# Design review: an antibody Fv against an anti-sigma-B factor antagonist

Target, the anti-sigma-B factor antagonist from Planctomycetota: MLPSGMEIDINTGVATCKIDLPEVTHLEMQEMVDECMSLMRNDNIRNFVFDLEAVEFLASSCIGALVSFLQDIEHVKGKIAIANCKDNVSFLFKVTRLDSVFAIYDDVDDAIASF

Starting Fv: VH: QVQLQESGAELVRPGASVKLSCKASGYTNTRVIMNWVKQRPGQGLEWIGNIDLEDGKTNYNQKFKDKATLTVDKSSNTAYIQLSSPTSEDSAVYYCTRNKRRLTYWGQGTTLTVSA VL: DIQLTQSPALMSASPGEKVTMTCSASSSVKRMYWYQQKPRSSPKPWIYLASNLASGVPARFSGSGSGTSYSLTISSMEAEDAATYYCQQKSYRPFTFGGGTKLELK

The two are predicted to dock like this:
Amino acid sequence: MLPSGMEIDINTGVATCKIDLPEVTHLEMQEMVDECMSLMRNDNIRNFVFDLEAVEFLASSCIGALVSFLQDIEHVKGKIAIANCKDNVSFLFKVTRLDSVFAIYDDVDDAIASF
Amino acid sequence: QVQLQESGAELVRPGASVKLSCKASGYTNTRVIMNWVKQRPGQGLEWIGNIDLEDGKTNYNQKFKDKATLTVDKSSNTAYIQLSSPTSEDSAVYYCTRNKRRLTYWGQGTTLTVSA
Amino acid sequence: DIQLTQSPALMSASPGEKVTMTCSASSSVKRMYWYQQKPRSSPKPWIYLASNLASGVPARFSGSGSGTSYSLTISSMEAEDAATYYCQQKSYRPFTFGGGTKLELK
Repeated sequence: MLPSGMEIDINTGVATCKIDLPEVTHLEMQEMVDECMSLMRNDNIRNFVFDLEAVEFLASSCIGALVSFLQDIEHVKGKIAIANCKDNVSFLFKVTRLDSVFAIYDDVDDAIASF
Repeated sequence: QVQLQESGAELVRPGASVKLSCKASGYTNTRVIMNWVKQRPGQGLEWIGNIDLEDGKTNYNQKFKDKATLTVDKSSNTAYIQLSSPTSEDSAVYYCTRNKRRLTYWGQGTTLTVSA
Repeated sequence: DIQLTQSPALMSASPGEKVTMTCSASSSVKRMYWYQQKPRSSPKPWIYLASNLASGVPARFSGSGSGTSYSLTISSMEAEDAATYYCQQKSYRPFTFGGGTKLELK
């Protein structure tokens, strides 16, 4: 059984990636990032929004994969935005200071409009 | 909880510049996009434009590009709309709105009356 | 610009009646929202992304549609439902509104 943990909608060059898992650890995050890297390489997608509405827990071990992906996207002049975080996930970004590294929006529509 | 506090009602003469404000409460480390919406009696709702409170980047409805100027004061988390050369057609209620987790939150509205 | 046409502009319904109003877009959109506004009050979020009820909205309300055709339905009218309802698209700037449907209690 291979769970599909991410729903992707591509519109006007922006991939909106809804993470449809309540708990995300390093393994899940790496698989999602690998799929996004495939979109970048094969479909020339440069702009990504991660919609975390369904995520209740994001393990701190996920941070490395996200930062590595951001670096790869910035290298090709793309952008990553994060949106719809629940309070505990938003708090993780705050305590790790990744709120100064990632553009984090209260709403996914605002994140999409930022491109 | 999201709260948007708009400035009070204004009565101005034609041509006198006016500046309305909207303060967003609930400090966060997230980026907030503030929208402005005009409502005239019998005219419904019109989106004027928006501004990113972090960097001041704006998007305008072309209809309002020469009428409205959106600015921000980052230190007070306050957005402004300035209306140039107001006429009676600018008499309306002006709302600020922001989005959070798919919902749109509206300020209480500011009534602007431009005297004849 | 995407023009949103709401129909009817004005309608009446008795308690218990089913109410349906529509919002038609001049071209295809994906992000459609509905608001309820009562006199001297700000609009309130009512339905987001075409079919999802905002917090606190009674279950008798529903939304449906895609592309150019969207609707809001009240399965059984109640007096408190008398209001003006607006649709708004957030797919393309400018984020235009419909002209509104005023729903009155008969």

The site centred on the target's Ala103–Asp107 loop and the following helix, bearing Asp109 and Asp110. Asp51 and Glu53 added further negative charge, while another helix presented Ser90, Phe91 and Lys94.

Binder residues are marked HC (heavy chain) or LC (light chain) and numbered sequentially along each chain; unmarked residues are the target's. All structures were predicted, and each mutation's effect on binding was computed from them rather than measured.

## Round 1: HC p.Arg31Ser + HC p.Arg101Ser + HC p.Arg102Ser

HC Arg31 lay against Ala103 and Tyr105, HC Arg101 hydrogen-bonded to the Asn84 and Cys85 backbone, and HC Arg102 formed salt bridges with Asp51 and Glu53. With serines, predicted affinity was lower than at the start. Their main-chain hydrogen bonds survived, but serine was probably too short to replace the side-chain contacts.

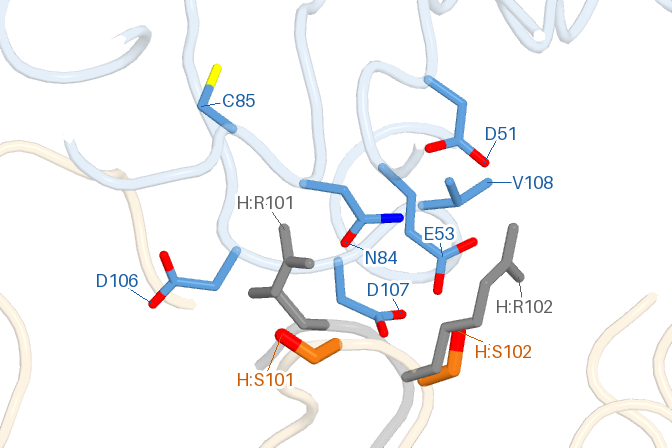
HC p.Arg101Ser + HC p.Arg102Ser near Asp51, Glu53 and Asn84, with old side chains gray, new ones orange and target residues blue. These views use one predicted model apiece and draw its polar contacts as dashes; the discussion ignores those that don't recur across predictions.

## Round 2: HC p.Arg31Leu + HC p.Arg101Lys

Leucine replaced the arginine beside Tyr105, and lysine the one reaching Asn84 and Cys85. The variant ranked far lower than the start and could not be placed reliably, leaving no contacts to explain why.

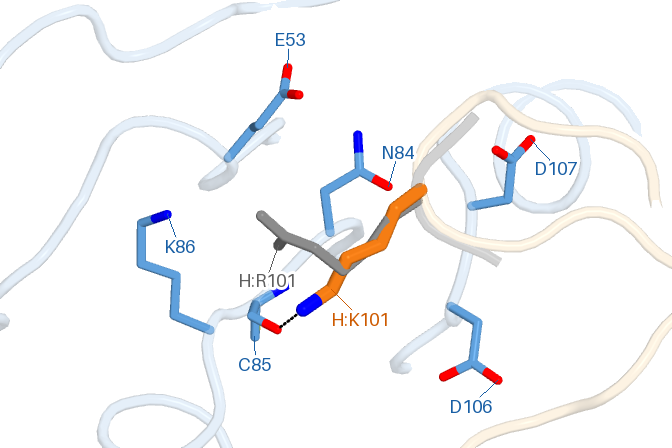
HC p.Arg101Lys beside Asn84, Cys85 and Lys86.

## Round 3: HC p.Asn29Phe + HC p.Ile33Val

HC Asn29 hydrogen-bonded to Asp99, and HC Ile33 rested on Tyr105 and Asp110. Computed binding went up, and both mutations were kept. Valine preserved its predecessor's contacts, phenylalanine settled against Ser90 and Lys94, and HC Lys100 gained a salt bridge to Asp87. Covering the hydrocarbon stem of Lys94 may have helped, though neither mutation was tested alone.

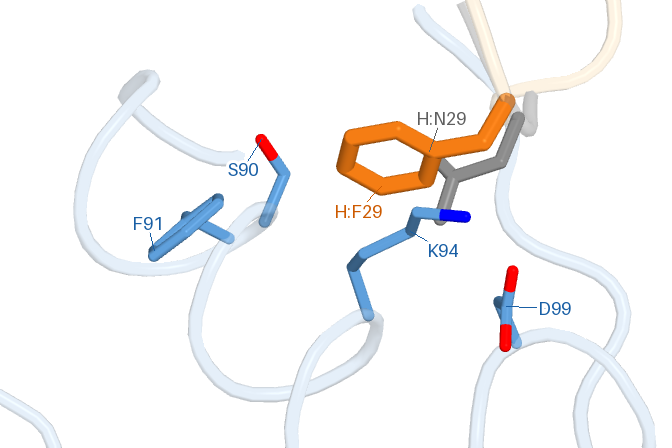
HC p.Asn29Phe among Ser90, Phe91, Lys94 and Asp99.

## Round 4: HC p.Arg31Trp + LC p.Arg93Val

HC Arg31 now also hydrogen-bonded to Tyr105, while LC Arg93 grazed Ala113. The pair was predicted to destabilize the complex. Tryptophan covered Ala103 through Tyr105 and kept the backbone pairing, but lacked the bond to Tyr105; valine made no lasting contact. Losing positive charge near an acidic surface may have outweighed the packing.

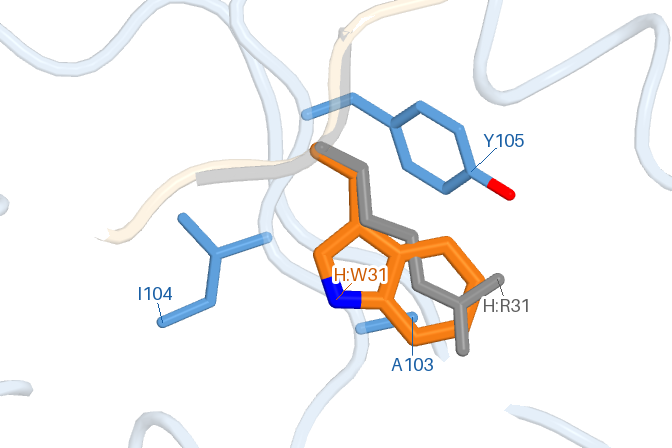
HC p.Arg31Trp beside Ala103, Ile104 and Tyr105.

## Round 5: HC p.Arg102Gly

HC Arg102 paired with Asp51 and Glu53 but sat near the positive Lys18. Computed binding was essentially unchanged, and glycine was not adopted. The salt bridges vanished while the main-chain bond to Asp107 remained. Their benefit may have been offset by repulsion and the cost of stripping water from charged groups.

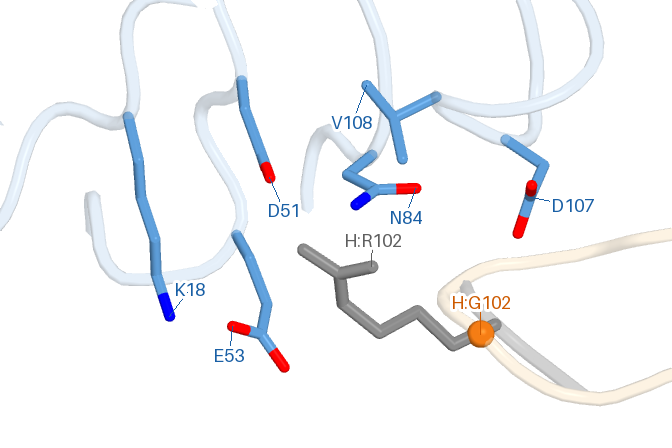
HC p.Arg102Gly near Lys18, Asp51, Glu53 and Asp107.

## Round 6: LC p.Arg31Lys

LC Arg31 formed a salt bridge with Asp109. Lysine gave higher predicted affinity and was carried forward. It kept the bridge and also nestled against Asp109, suggesting a better fit for the slimmer cation. Elsewhere, HC Arg102 no longer approached Lys18, and LC Lys30 lost its bridge to Asp9.

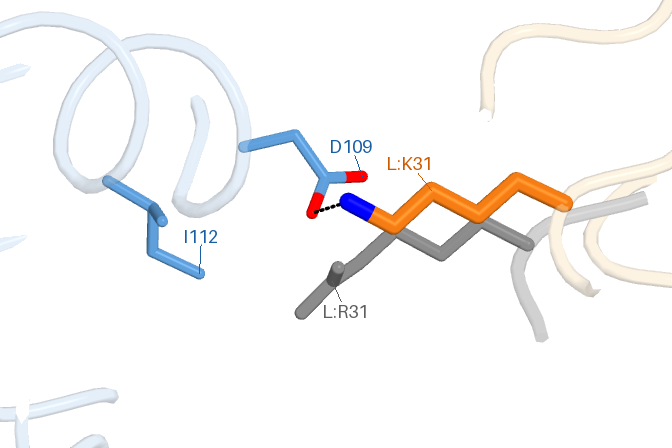
LC p.Arg31Lys beside Asp109 and Ile112.

## Round 7: HC p.Asn99Ser + LC p.Lys31Arg

HC Asn99 touched Asp107 and hydrogen-bonded to Asp110; LC Lys31 held Asp109. This pair ranked lower than the best design so far. Serine lost the Asp110 bond, and arginine bridged Asp109 without the close packing. Undoing round 6 could by itself account for the decline.

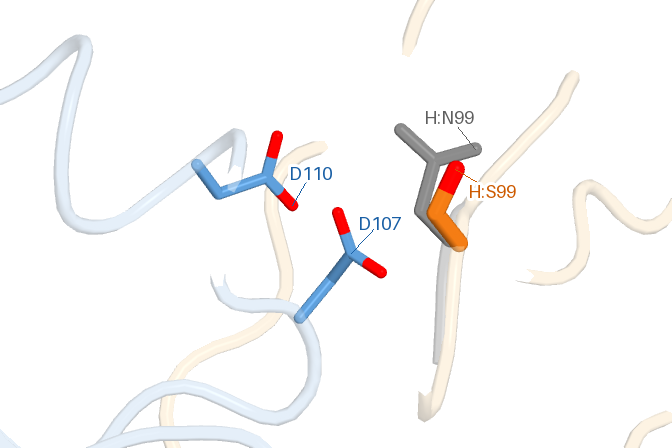
HC p.Asn99Ser near Asp107 and Asp110.

## Round 8: HC p.Arg31Asn + HC p.Arg102Gly

HC Arg31 covered Ala103 and Tyr105, and HC Arg102 bridged Asp51 and Glu53. Replacing both was expected to hurt. Asparagine lost the Ala103 contact and backbone pairing with Asp106, and glycine lost the bridges. Since glycine alone had been neutral earlier, asparagine was the likelier cause.

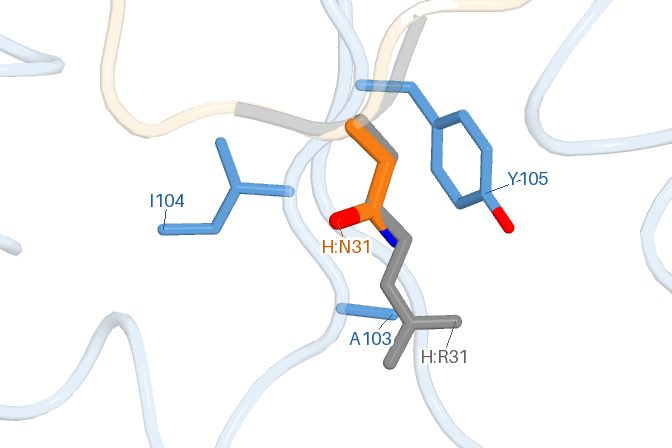
HC p.Arg31Asn alongside Ala103, Ile104 and Tyr105.

## Round 9: HC p.Phe29Ser + HC p.Glu54Gln + LC p.Lys31Arg

HC Phe29 lay against Ser90, Lys94 and Asp99, HC Glu54 had no stable partner, and LC Lys31 held Asp109. Computed binding went down sharply. Serine only brushed Asp99, glutamine stayed unengaged, and arginine bridged Asp109 while touching Ile112. Losing the ring's packing probably compounded the return to arginine.

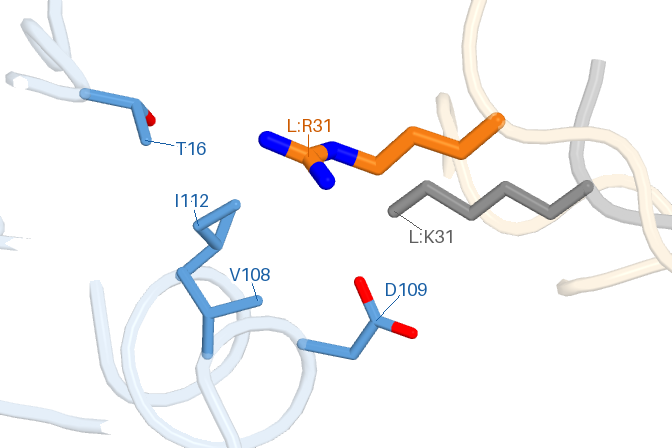
LC p.Lys31Arg near Val108, Asp109 and Ile112.

## Round 10: HC p.Asp52Trp + HC p.Asn99Arg

HC Asp52 skimmed Tyr105, and HC Asn99 contacted Asp107 and Asp110. The variant ranked about level, so neither mutation was kept. Tryptophan reached Ala113, and arginine formed salt bridges with Asp107, Asp109 and Asp110. Desolvation, or HC Arg102 approaching Lys18 again, may have cancelled the gain.

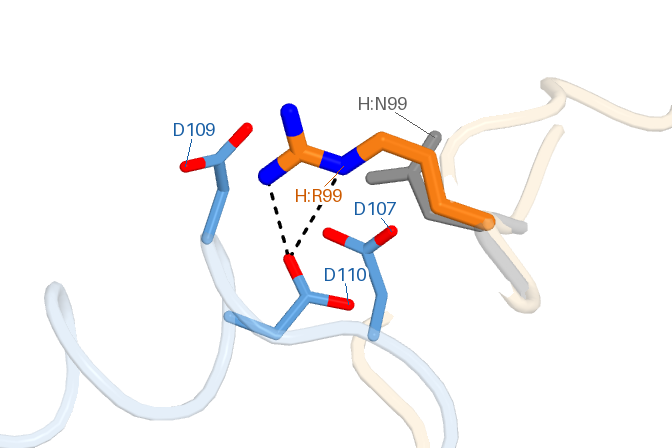
HC p.Asn99Arg among Asp107, Asp109 and Asp110.

## Round 11: HC p.Phe29Leu + HC p.Asp52Tyr + LC p.Lys31Asp

These mutations replaced the ring on Ser90 and Lys94, the aspartate near Tyr105 and the lysine on Asp109. Predicted affinity hardly moved, and the best design so far stood. Leucine still met Ser90 and Lys94, but LC Asp31 disengaged. Tyrosine contacted Tyr105 and Ser114 and bonded to the Asp110 backbone, perhaps compensating for the lost salt bridge.

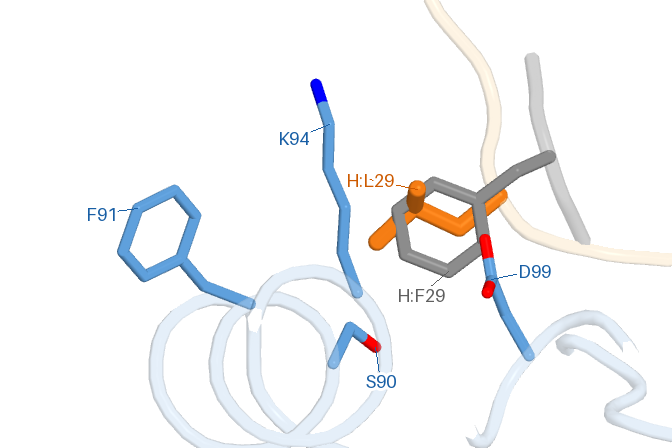
HC p.Phe29Leu beside Ser90, Phe91 and Lys94.

## Round 12: HC p.Val32Ser + HC p.Glu54Phe + HC p.Asn99Ser

HC Val32 scarcely reached Asp106, HC Glu54 had no steady partner, and HC Asn99 bonded to Asp110. Together the mutations were predicted to stabilize the complex, and all were kept. HC Ser32 fitted against Asp106, HC Ser99 retained only Asp107, and HC Tyr27 gained contact with Phe91. HC Phe54 stayed unengaged. A closer CDR-H1 fit or reduced negative charge could explain the gain, but the contributions were not separated.

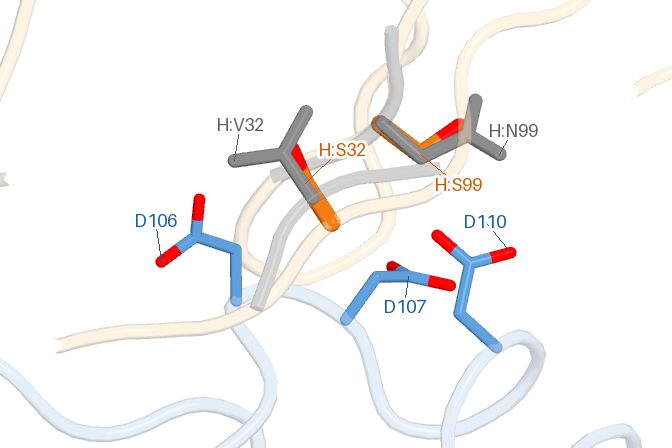
HC p.Val32Ser + HC p.Asn99Ser near Asp106, Asp107 and Asp110.

## Round 13: HC p.Asp52Ser + HC p.Ser99Thr + HC p.Arg102Trp

HC Asp52 now hydrogen-bonded to Tyr105, HC Ser99 touched Asp107, and HC Arg102 bridged Asp51 and Glu53. Predicted affinity was much lower. Serine lost Tyr105, threonine kept Asp107, and tryptophan contacted Glu53, Asn84 and Val108. Given glycine's earlier tolerance, bulk in this acidic spot seemed a likelier problem than missing salt bridges.

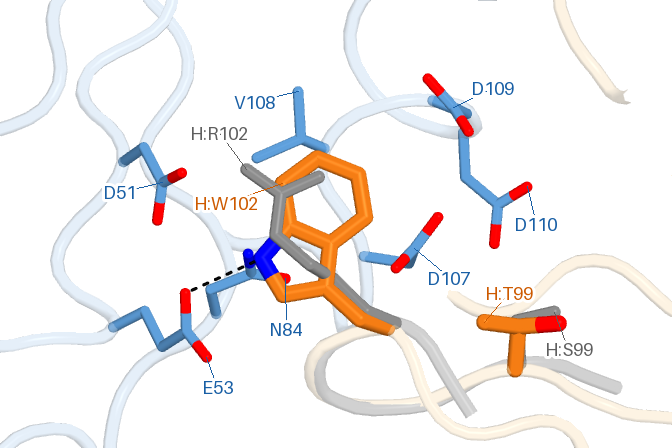
HC p.Ser99Thr + HC p.Arg102Trp near Glu53, Asn84 and Asp107.

## Round 14: LC p.Lys31Arg + LC p.Phe95Arg

LC Lys31 held Asp109, whereas LC Phe95 had no consistent contact. Computed binding went down, despite a new bridge from LC Arg95 to Asp110. LC Arg31 still bridged Asp109, but HC Tyr27 left Phe91. The result fitted the earlier preference for lysine beside Asp109.

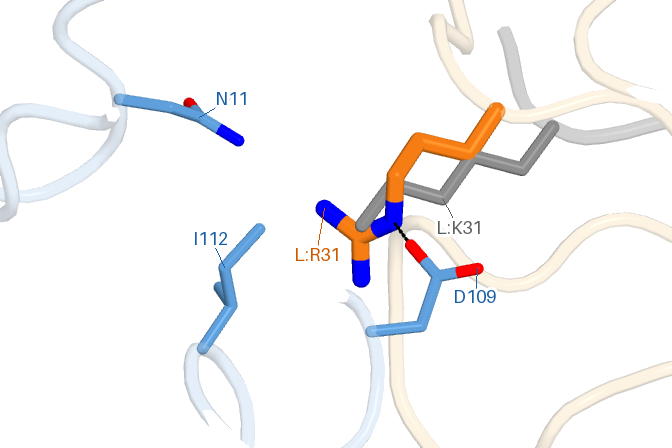
LC p.Lys31Arg with Asn11, Asp109 and Ile112.

## Round 15: HC p.Ser99Gly + HC p.Leu103Ile + LC p.Tyr33His

HC Ser99 touched Asp107, HC Leu103 had no steady target contact, and LC Tyr33 hydrogen-bonded to Asp109. The variant ranked far lower, with no dependable binding orientation. A loosened CDR-H3 or loss of the tyrosine hydroxyl might have been responsible, but no contacts could confirm either.

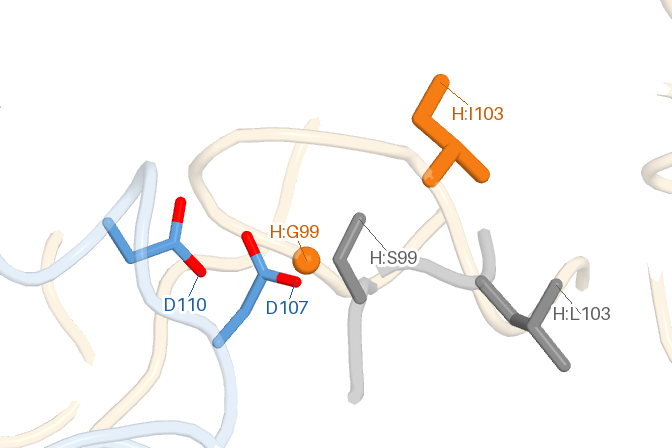
HC p.Ser99Gly + HC p.Leu103Ile near Asp107 and Asp110, overlaid on the earlier design's pose.

## Round 16: HC p.Arg101Leu + HC p.Arg102Phe + LC p.Lys31His

HC Arg101 bonded to the Glu53 and Asn84 backbone, HC Arg102 bridged Asp51 and Glu53, and LC Lys31 bridged Asp109. The combination was expected to hurt badly. Leucine and phenylalanine both met Asn84 but lacked the polar side-chain bonds, and histidine disengaged. Hydrophobic contact apparently could not replace so much positive charge.

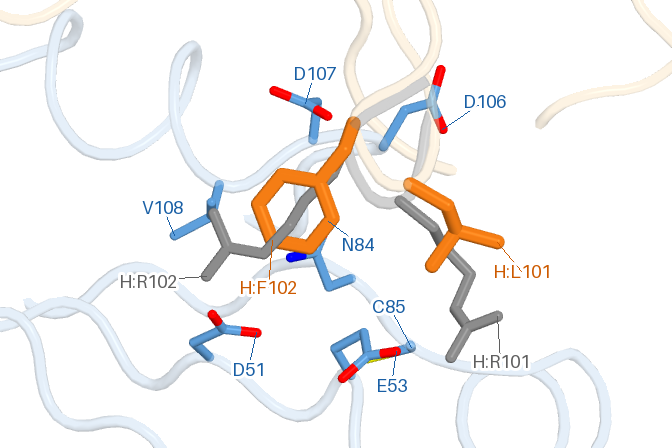
HC p.Arg101Leu + HC p.Arg102Phe near Asp51, Glu53 and Asn84.

## Round 17: HC p.Thr30Pro + HC p.Arg31Met + HC p.Ser32Lys

HC Thr30 hydrogen-bonded to Asp106, HC Arg31 ran along the target loop, and HC Ser32 adjoined Asp106. Computed binding went down steeply. Methionine preserved the backbone pairing, but proline lost the Asp106 bond and lysine only grazed that residue. This stretch probably needed small polar side chains around its arginine.

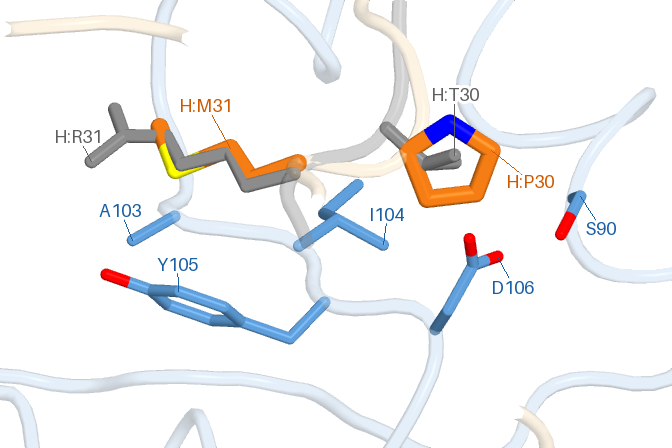
HC p.Thr30Pro + HC p.Arg31Met along Ile104, Tyr105 and Asp106.

## Round 18: HC p.Ser32Glu + HC p.Arg102Val + LC p.Tyr33Trp

HC Ser32 contacted Asp106, HC Arg102 paired with Asp51 and Glu53, and LC Tyr33 bonded to Asp109. Predicted affinity was far lower, and the Fv's placement was uncertain. Repulsion between the glutamate and Asp106 was a plausible but unconfirmed cause.

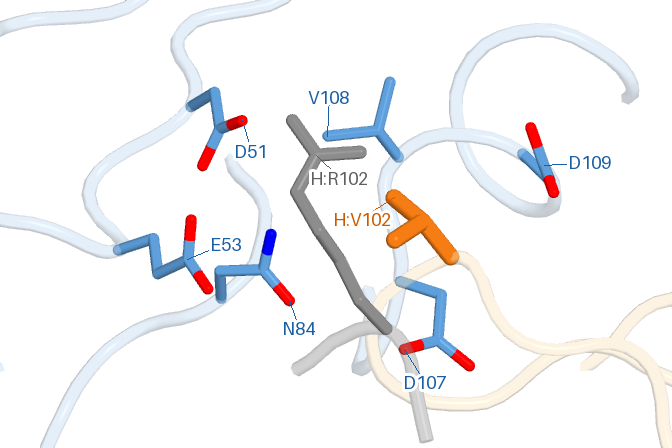
HC p.Arg102Val near Asp51, Glu53 and Asp107.

## Final design: HC p.Asn29Phe + HC p.Val32Ser + HC p.Ile33Val + HC p.Glu54Phe + HC p.Asn99Ser + LC p.Arg31Lys

The best design overall combined rounds 3, 6 and 12. It ranked far higher than the start, with a confidently predicted interface.

Final Fv: VH: QVQLQESGAELVRPGASVKLSCKASGYTFTRSVMNWVKQRPGQGLEWIGNIDLFDGKTNYNQKFKDKATLTVDKSSNTAYIQLSSPTSEDSAVYYCTRSKRRLTYWGQGTTLTVSA VL: DIQLTQSPALMSASPGEKVTMTCSASSSVKKMYWYQQKPRSSPKPWIYLASNLASGVPARFSGSGSGTSYSLTISSMEAEDAATYYCQQKSYRPFTFGGGTKLELK

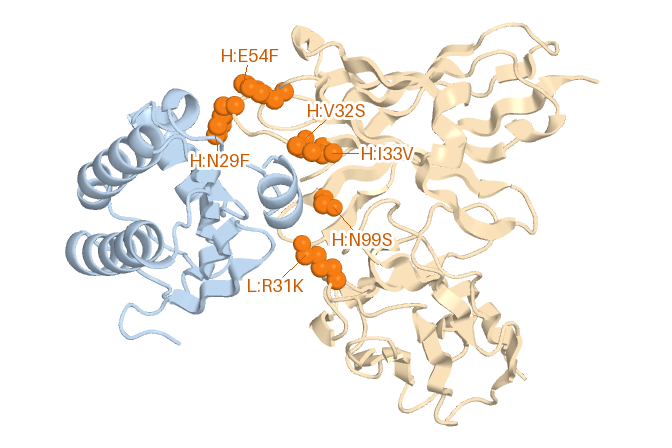
The final complex, with the target pale blue, the binder pale orange and side chains changed from the start as orange spheres.

## What this target wants

The predictions favored backbone pairing with the Ile104–Asp106 stretch through HC Arg31 and HC Arg101; every variant replacing either ranked lower, though always with other mutations. Around Asp106 they favored small polar HC Thr30 and HC Ser32, alongside a salt bridge from HC Arg98. A hydrophobic side chain suited HC position 29, against Ser90 and Lys94. At Asp109, lysine was preferred to arginine at LC position 31, with LC Tyr33 supplying a hydrogen bond.

Extra salt bridges did not reliably raise predicted affinity: HC position 99 accommodated serine, and HC position 102 tolerated glycine. The predictions disfavored combinations that removed several positive charges, put hydrophobic side chains at HC position 102, placed long charged ones at HC position 32, or replaced LC Tyr33.